Designing a helical minibinder against a PPC domain-containing protein

A binding site made largely of β-strands poses an awkward chemical problem for a helical binder. The helices have already committed most of their backbone hydrogen bonds, so their side chains must cover the nonpolar surface without burying polar groups unpartnered. Here the target was a PPC domain-containing protein from Actinomycetota, and the binder was an 88-residue miniprotein with three helices.

Target sequence: MKLLRVKPGEEVIETLTRRAAEEGITNGAIVSLIGAVDECAISNMLAGDAGTDIVNEYRQPLELSGTGEIRDGKVHVHVVLGQEGDKALAGHLHRARVETFFVHAYTIALEEG

Starting binder sequence: GGDDDEEEDDLIARRVMRRLARVARQLRELGDNGDLNAESAYRALSEMREAVLEAARLVKNPERKRGYLRFARHQRRVLSLLWEEIQQ

Predicted complex (target, then binder):
Amino acid sequence: MKLLRVKPGEEVIETLTRRAAEEGITNGAIVSLIGAVDECAISNMLAGDAGTDIVNEYRQPLELSGTGEIRDGKVHVHVVLGQEGDKALAGHLHRARVETFFVHAYTIALEEG
Amino acid sequence: GGDDDEEEDDLIARRVMRRLARVARQLRELGDNGDLNAESAYRALSEMREAVLEAARLVKNPERKRGYLRFARHQRRVLSLLWEEIQQ
């Protein structure tokens, strides 16, 4: 089990990819991704066409909970993002930036199957 | 009406985020105590998924519902990976 940390000033996907490589994790389960981000891009499938993803960008503080995996050294994460008192947004995380808090990923290395 | 549905959906979102945060603290404690492994991770992620599925069932907005269901599908995939690890 490895805790992969994203600190203020860092981009989440790039940093998790780099931290996983440093730990020798090419295949793994990201059991939980937790924290908060201040900027992100998430995508969802277009209603009526599962082959098309629509990317939306947000610039605001958002609580983050996620899950995902590392496949062939590449990080794939899906998140639920919380706005204080308003709503939850869910989607595939393309990028996110931490300014104030952190993002931590509880990761278990797996053998390629 | 429509405004009431959005307020209800927002309350559901707040509740699911609180439940996810609670389970995440349990994962942190397990990690700190050396007790986080495939089995304990499976149990925690299963609890998180049940919370997300409840939110999916309750929300009125179809886009929010699809988002929760998509997230729960990805949790299921991760649970499958953990299950395979447990069986080794």

All structures and outcomes described here were computed, and none was measured in a laboratory. A script chose the substitutions, which always refer to the binder. Each variant was built on, and compared with, the working design, meaning the best one up to that point.

1. The first variant was p.Arg28Leu + p.Gly67Trp. Binder Arg28, in helix 1, rested on target Tyr106 near the like-charged target Arg5, while Gly67, in helix 3, grazed target Asn44 and Ala90. For the binder carrying this pair, predicted association was disfavored relative to the starting design. Leu28 kept the tyrosine contact, and Trp67 lay against target Leu89 and Ala90. Removing a repulsion and adding surface was not enough, perhaps because an indole was hard to accommodate where glycine had been.

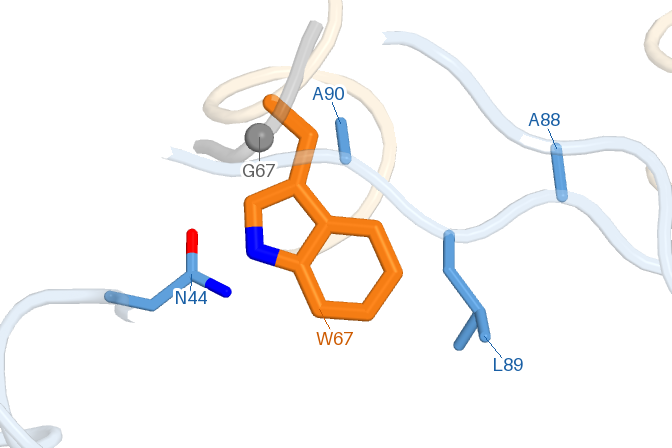
The p.Gly67Trp site, with the old residue in gray, the new side chain in orange, and target Asn44, Ala88, Leu89 and Ala90 in blue. Only one of the repeated predictions is pictured each time, with dashes for its possible hydrogen bonds; some don't hold up in repeat predictions, and the text doesn't count them.

2. In p.Leu27Phe + p.Leu81Phe, two leucines became aromatic. Binder Leu27, in helix 1, had touched target Val31, and binder Leu81, in helix 3, target Glu69 and Leu110. This variant was predicted to bind far worse. Phe27 added target Ser32, Ile34 and Tyr106, and Phe81 added target Ala29, but binder Arg28 and Ala41 lost their contacts with target Tyr106 and Val31, respectively. The rigid rings may have gained surface at their neighbors' expense.

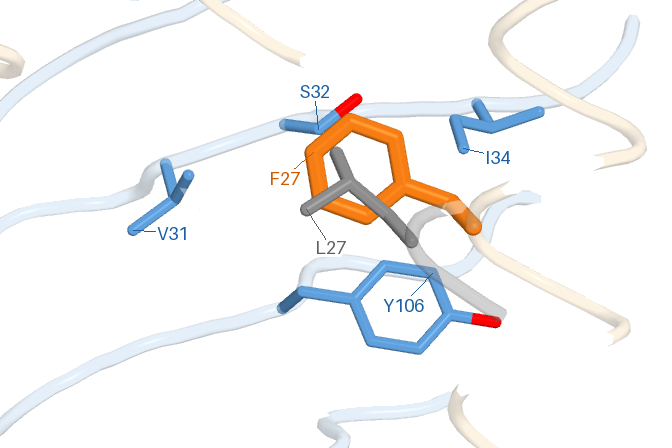
Binder p.Leu27Phe beside target Val31, Ser32, Ile34 and Tyr106.

3. Both parts of p.Asp10Arg + p.Gly31Ser fell in helix 1. Binder Asp10 lay against target Asp86 and Lys87, whereas Gly31 had no lasting contact. So edited, the binder was expected to bind more strongly, and it became the working design. Arg10 stayed against target Asp86, and Ser31 reached target Tyr106. Replacing an acid beside another acid plausibly relieved repulsion, although the serine could also have contributed.

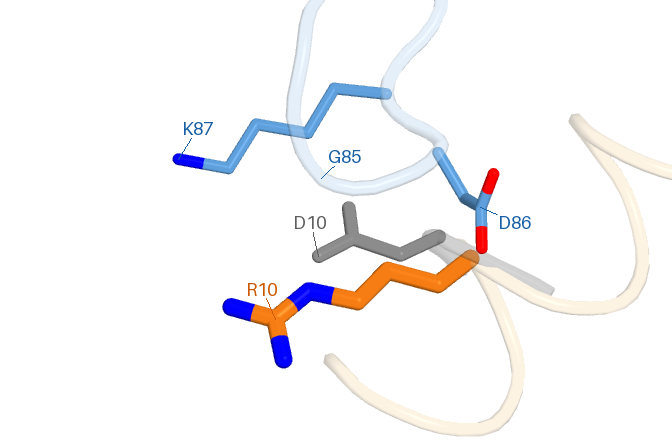
Binder p.Asp10Arg with target Gly85, Asp86 and Lys87.

4. Next came p.Arg10Leu + p.Ala13Phe + p.Arg66Met + p.Tyr68Val. In helix 1, Arg10 met target Asp86, and Ala13 target Lys87 and Ala88. In helix 3, Arg66 brushed target Ala47, and Tyr68 covered target Ala88. The prediction: a worse binder. Leu10 moved to target Lys87 and Ala88, Phe13 kept only the latter, and Met66 and Val68 made no stable contact. Binder Arg14 also left target Asp86, so losing the basic partners of that acid may have been part of the cost.

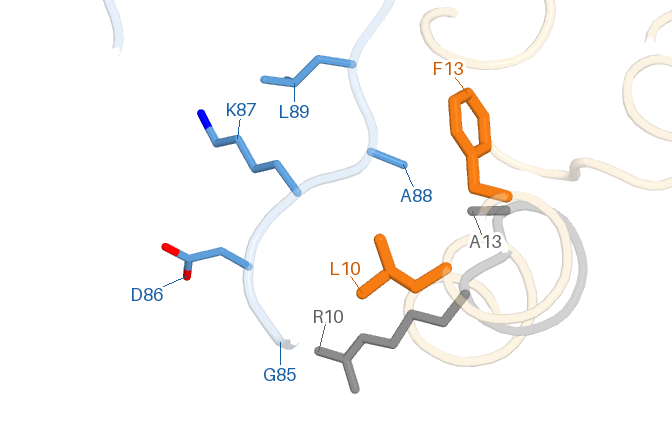
Binder p.Arg10Leu + p.Ala13Phe along target Gly85 through Leu89.

5. Before p.Leu36Arg + p.Arg70Glu, binder Leu36, in a loop, touched target Met1 and Tyr106, while Arg70, in helix 3, hydrogen-bonded to target Asn44 and leaned on target Met45. What the pair produced was tighter predicted binding, and both were carried forward. Arg36 only skimmed target Met1, and Glu70 target His78, so the local contacts did not explain the gain. Helix 1 may have settled better, since binder Met17 gained target Leu64 and Ser65, and binder Leu27 gained target Met1.

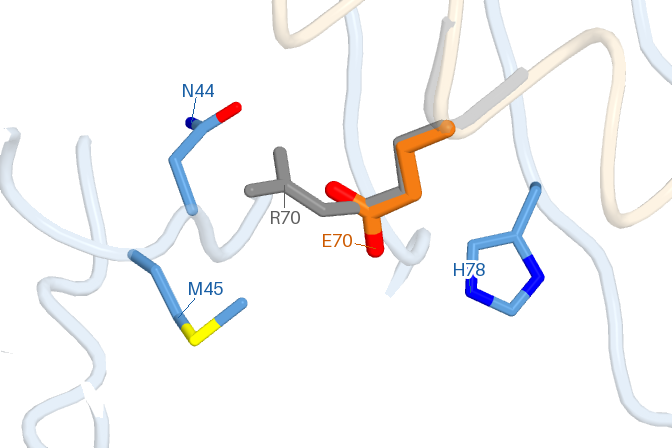
Binder p.Arg70Glu near target Asn44, Met45 and His78.

6. The variant p.Arg36Leu + p.Phe71His restored the loop leucine and changed a ring in helix 3. Binder Arg36 had grazed target Met1, and Phe71 had covered target Gly66, Thr67, His78, Val79 and Val80. With these substitutions, binding was expected to be poorer. Leu36 regained target Met1 and Tyr106, and His71 hydrogen-bonded to target His78 but lost target Thr67. The helix 1 contacts gained in variant 5 disappeared, which may have outweighed the new bond.

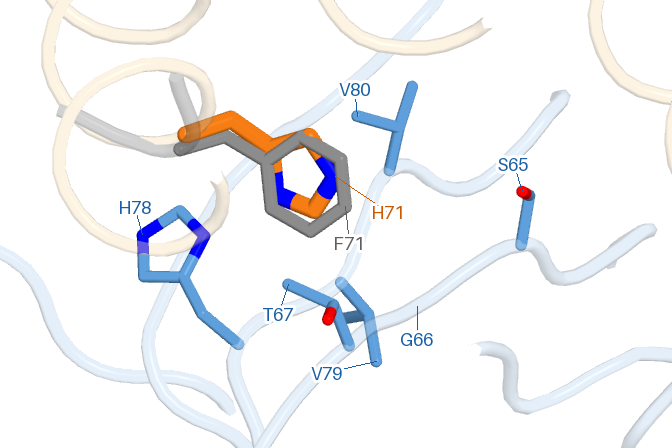
Binder p.Phe71His facing target Gly66, Thr67, His78, Val79 and Val80.

7. All three helices changed in p.Arg10Leu + p.Leu27Lys + p.Leu45Tyr + p.Arg66Val. Binder Arg10 then touched target Glu84; Leu27, target Met1, Val31 and Tyr106; Leu45, in helix 2, target Val31; and Arg66, target Ala47. For this binder, computed association was strongly disfavored relative to the working design. It could not be placed reliably on the target, leaving no contacts to interpret. A charge and a bulky ring beside the nonpolar target Val31 were plausible culprits.

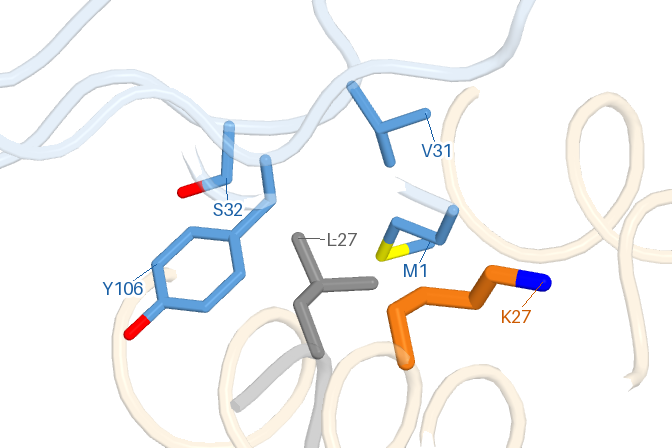
Binder p.Leu27Lys with target Met1, Val31, Ser32 and Tyr106.

8. The variant p.Val16Leu + p.Leu27Val + p.Arg36Leu + p.Phe71His joined two helix 1 substitutions to those of variant 6. Binder Val16 had no regular partner, while Leu27, Arg36 and Phe71 sat as just described. This variant was predicted to bind better and became the working design. Leu16 lightly met target Val80 and Ala88, and Val27 sat on target Ser32 and Tyr106. Leu36 recovered its original contacts, and His71 lay over target His78, Val79 and Val80. Comparison with variant 6 credited Leu16 and Val27 jointly. They may have improved the seating of helix 1, where Ala13, Met17 and Leu20 all found additional partners, though Met17 also lost some.

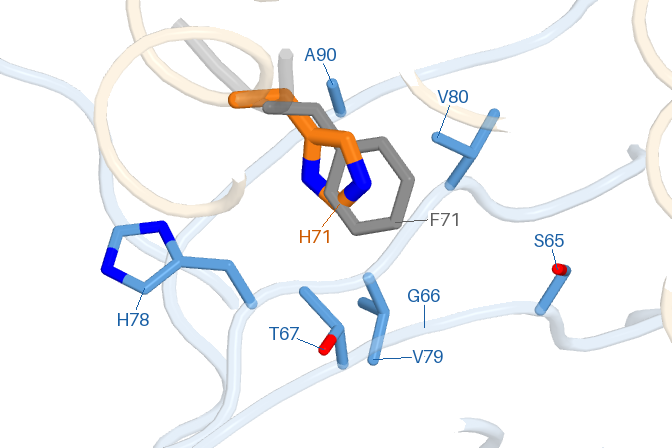
Binder p.Phe71His among target Ser65, Thr67, His78, Val80 and Ala90.

9. In p.Glu6Ser + p.Ala41Leu, binder Glu6 of helix 1 had been clear of the target, and Ala41 of helix 2 had touched target Val31. Edited this way, the binder was expected to bind about as strongly, and the working design stood. Leu41 additionally reached target Ile108, but gains elsewhere came with losses, including binder Met17 from target Val80. These changes may have canceled out.

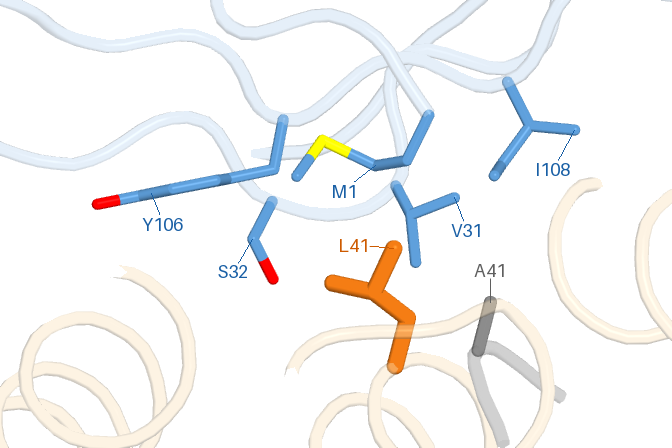
Binder p.Ala41Leu beside target Met1, Val31, Tyr106 and Ile108.

10. Then came p.Met17Lys + p.Val27Trp + p.Gly67Leu + p.Val78Asn. Binder Met17 had spanned target Val80, Leu81, Gly82 and Ala88, and Val27 target Ser32 and Tyr106. In helix 3, Gly67 skimmed target Asn44 and Ala90, and Val78 met target Gly68. The computed result: a worse binder. The pose shifted, with Trp27 spreading onto target Val31 and Ile34 and Leu67 meeting target Asn44. Lys17 hydrogen-bonded to the backbone of target Gln83, and Asn78 to target Ile30, Thr67 and Gly68. Those bonds may not have repaid the cost of stripping water from polar groups and withdrawing residue 17 from target Val80 and Leu81.

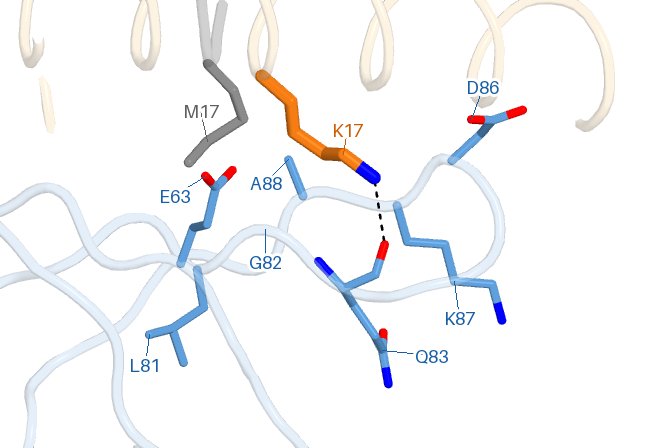
Binder p.Met17Lys near target Glu63, Leu81, Gly82, Gln83 and Ala88.

11. The variant p.Val27Met + p.Arg66Leu + p.Tyr68Thr + p.His74Arg mainly altered helix 3. Binder Tyr68 had covered target Ala88 and Ala90, hydrogen-bonding to the former's backbone. Val27 touched target Ser32 and Tyr106, Arg66 target Ala47, and His74 target His78. What these substitutions produced was much weaker predicted binding. Met27, Leu66 and Arg74 kept the same partners, but Thr68 only grazed target Ala90. Threonine probably lacked the reach to replace tyrosine, consistent with variant 4, though neither variant isolated this position.

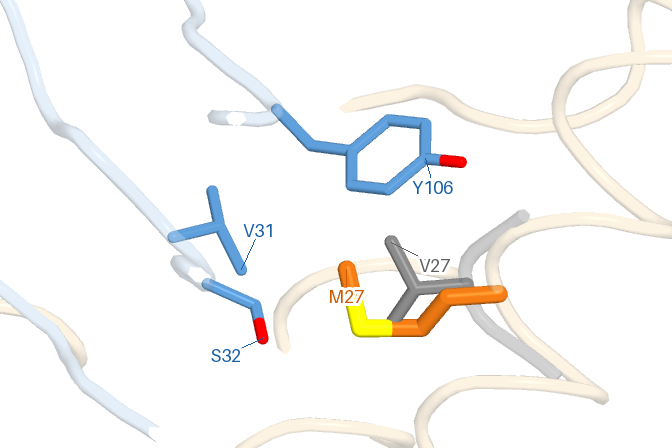
Binder p.Val27Met against target Val31, Ser32 and Tyr106.

12. The pair p.Leu11Ala + p.Ile12Val shortened two helix 1 residues that had no persistent target contact. With it, modeled binding was comparable, and the working design stayed. Neither new side chain engaged the target, which probably explained the tolerance.

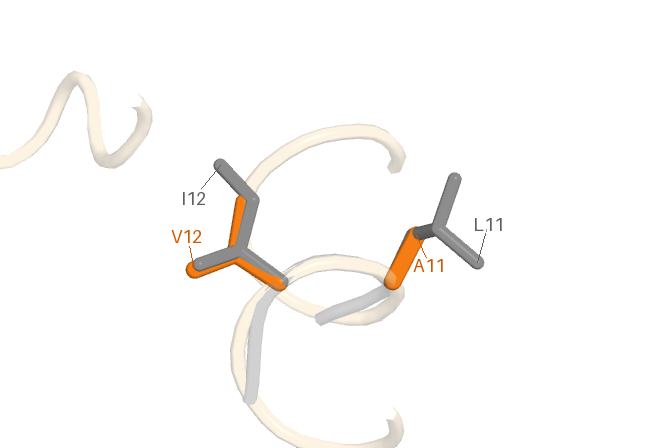
Binder p.Leu11Ala + p.Ile12Val, with no target residue near enough to draw.

13. Before p.Ala38Leu + p.Gln88Asn, binder Ala38 in helix 2 brushed target Ile108, and the binder's terminal Gln88 brushed target Glu111. For this variant, predicted association was on par with the working design, which was retained. Leu38 made only glancing contact with target Ile108 and Leu110, and Asn88 had no stable partner. Both positions seemed too peripheral to matter much.

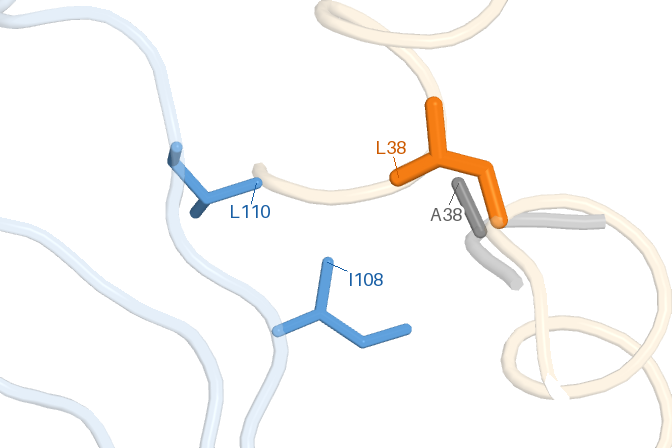
Binder p.Ala38Leu near target Ile108 and Leu110.

14. In p.Glu6Lys + p.Leu20Ile, binder Glu6 had been free of the target, while Leu20, further along helix 1, bridged target Ser65 and Val80. This variant was predicted to bind about the same and was not kept. Ile20 held only target Val80, and binder Met17 lost target Val80 and Leu81. A similarly sized hydrophobic residue apparently sufficed despite the rearrangement.

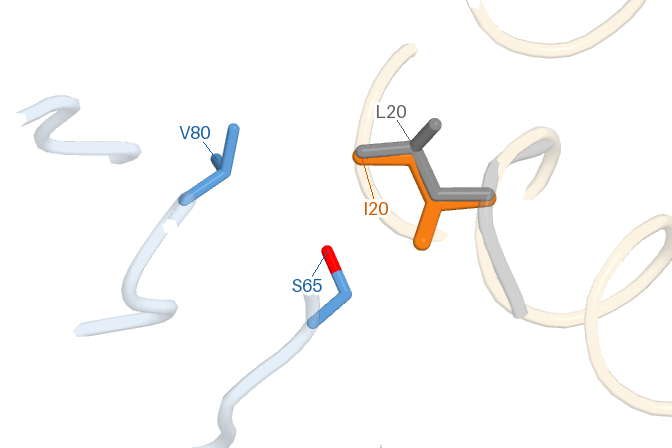
Binder p.Leu20Ile with target Ser65 and Val80.

15. The variant p.Asp32Glu + p.Glu47Arg + p.Arg64Leu + p.Glu70Asn replaced charged residues. Binder Asp32 and Glu47, in helices 1 and 2, lacked target partners. In helix 3, Arg64 sat near the like-charged target Lys87, and Glu70 touched target Met45. So edited, the binder was expected to bind about as strongly, and nothing was adopted. Glu32 and Arg47 remained unengaged, Leu64 grazed target Ala88 and Leu89, and Asn70 grazed target Met45 and His78. The repulsion removed had perhaps been mild, as is common where water screens charges.

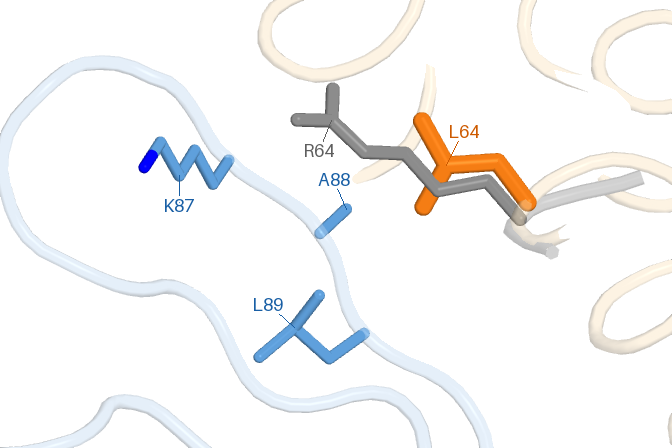
Binder p.Arg64Leu beside target Lys87, Ala88 and Leu89.

16. Next was p.Ala13Gly + p.Ser40Thr + p.Glu70Asn + p.Glu85Arg. Binder Ala13 had met target Lys87 and Ala88, Glu70 target Met45, and Glu85, late in helix 3, target Leu110. Ser40, in helix 2, had no partner. Binding was expected to be comparable, leaving the working design unchanged. Arg85 added hydrogen bonds to the backbone of target Ala109 and Glu111, while Gly13 and Asn70 made only faint contacts and Thr40 stayed unengaged. The bonds may have been worth little, or offset by the losses.

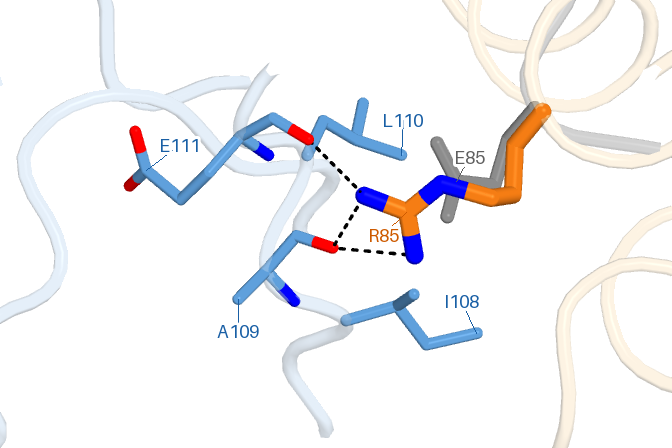
Binder p.Glu85Arg along target Ile108 through Glu111.

17. Before p.Ala41Met + p.His74Ser, binder Ala41 rested on target Val31 and binder His74 on target His78. The prediction: a worse binder. Met41 extended to target Met1 and Ile108, and Ser74 still touched target His78, but binder Met17, Arg28 and Leu45 lost target Val80, Tyr106 and Thr67, respectively. Because leucine had been tolerated at position 41, suspicion fell on the missing histidine ring, although methionine could not be cleared.

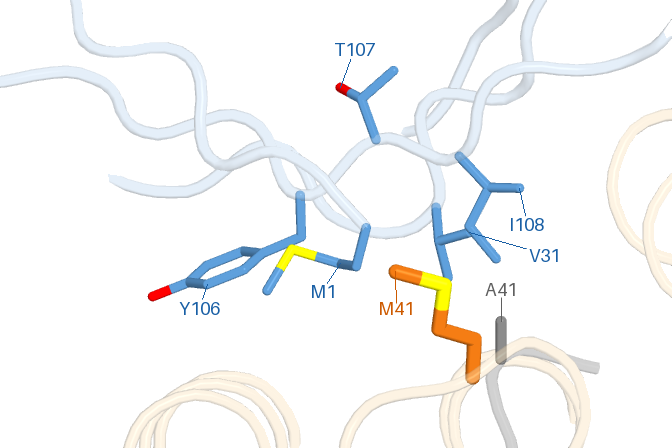
Binder p.Ala41Met among target Met1, Val31, Tyr106 and Ile108.

18. In p.Glu6Phe + p.Arg10Lys, binder Glu6 had no target partner, and Arg10 lay against target Asp86. What the pair produced was essentially unaltered predicted binding, so it was not carried forward. Phe6 stayed off the target and Lys10 kept the aspartate contact, suggesting that either basic side chain suited this spot.

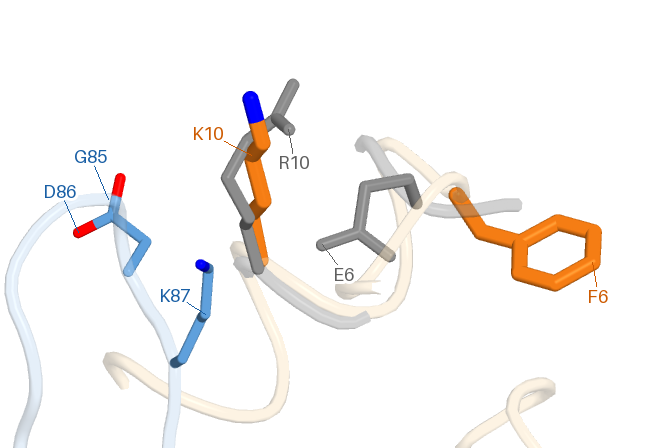
Binder p.Glu6Phe + p.Arg10Lys with target Gly85, Asp86 and Lys87.

The best design overall was variant 8, which had a confidently modeled interface and was predicted to bind far better than the start. It carried p.Asp10Arg + p.Val16Leu + p.Leu27Val + p.Gly31Ser + p.Arg70Glu + p.Phe71His, position 36 having returned to leucine.

Final binder sequence: GGDDDEEEDRLIARRLMRRLARVARQVRELSDNGDLNAESAYRALSEMREAVLEAARLVKNPERKRGYLEHARHQRRVLSLLWEEIQQ

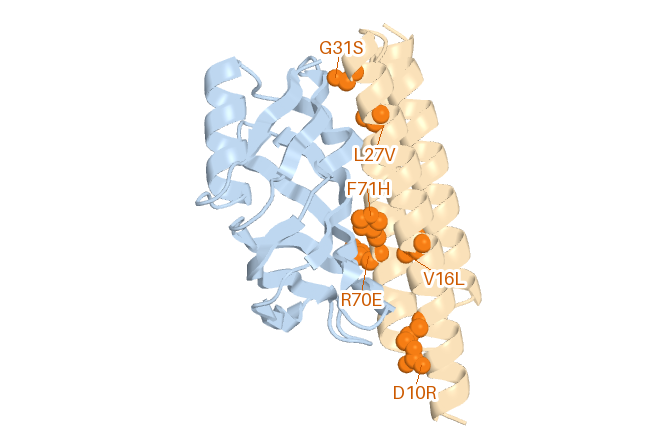
The final complex, with the target in pale blue, the binder in pale orange, and side chains that differ from the start as orange spheres.

Against this target, the predictions favored moderately sized nonpolar side chains along binder helix 1: Met17 and leucine or isoleucine at 20 around target Val80, and a compact Val27, introduced together with Leu16, at target Ser32 and Tyr106. Binder Ser31 and Leu36 also bordered that tyrosine. Near target Asp86 they favored arginine or lysine at binder position 10, alongside the salt bridge from Arg14. On helix 3, the favored design kept Tyr68 reaching the backbone of target Ala88, His71 and His74 against target His78, and Arg77 paired with target Glu69, although Arg14 and Arg77 were never varied.

The predictions disfavored variants that put long, aromatic or charged residues at binder position 27, enlarged Gly67, shortened Tyr68, replaced Arg66 or His74, or made positions 17 and 78 polar. Each of these changes came with others, so the individual blame remained an inference. Peripheral binder positions such as 6, 11, 12 and 38 tolerated change. Overall, the predictions favored side chains that fitted together across the strands over ones that merely added bulk or hydrogen bonds.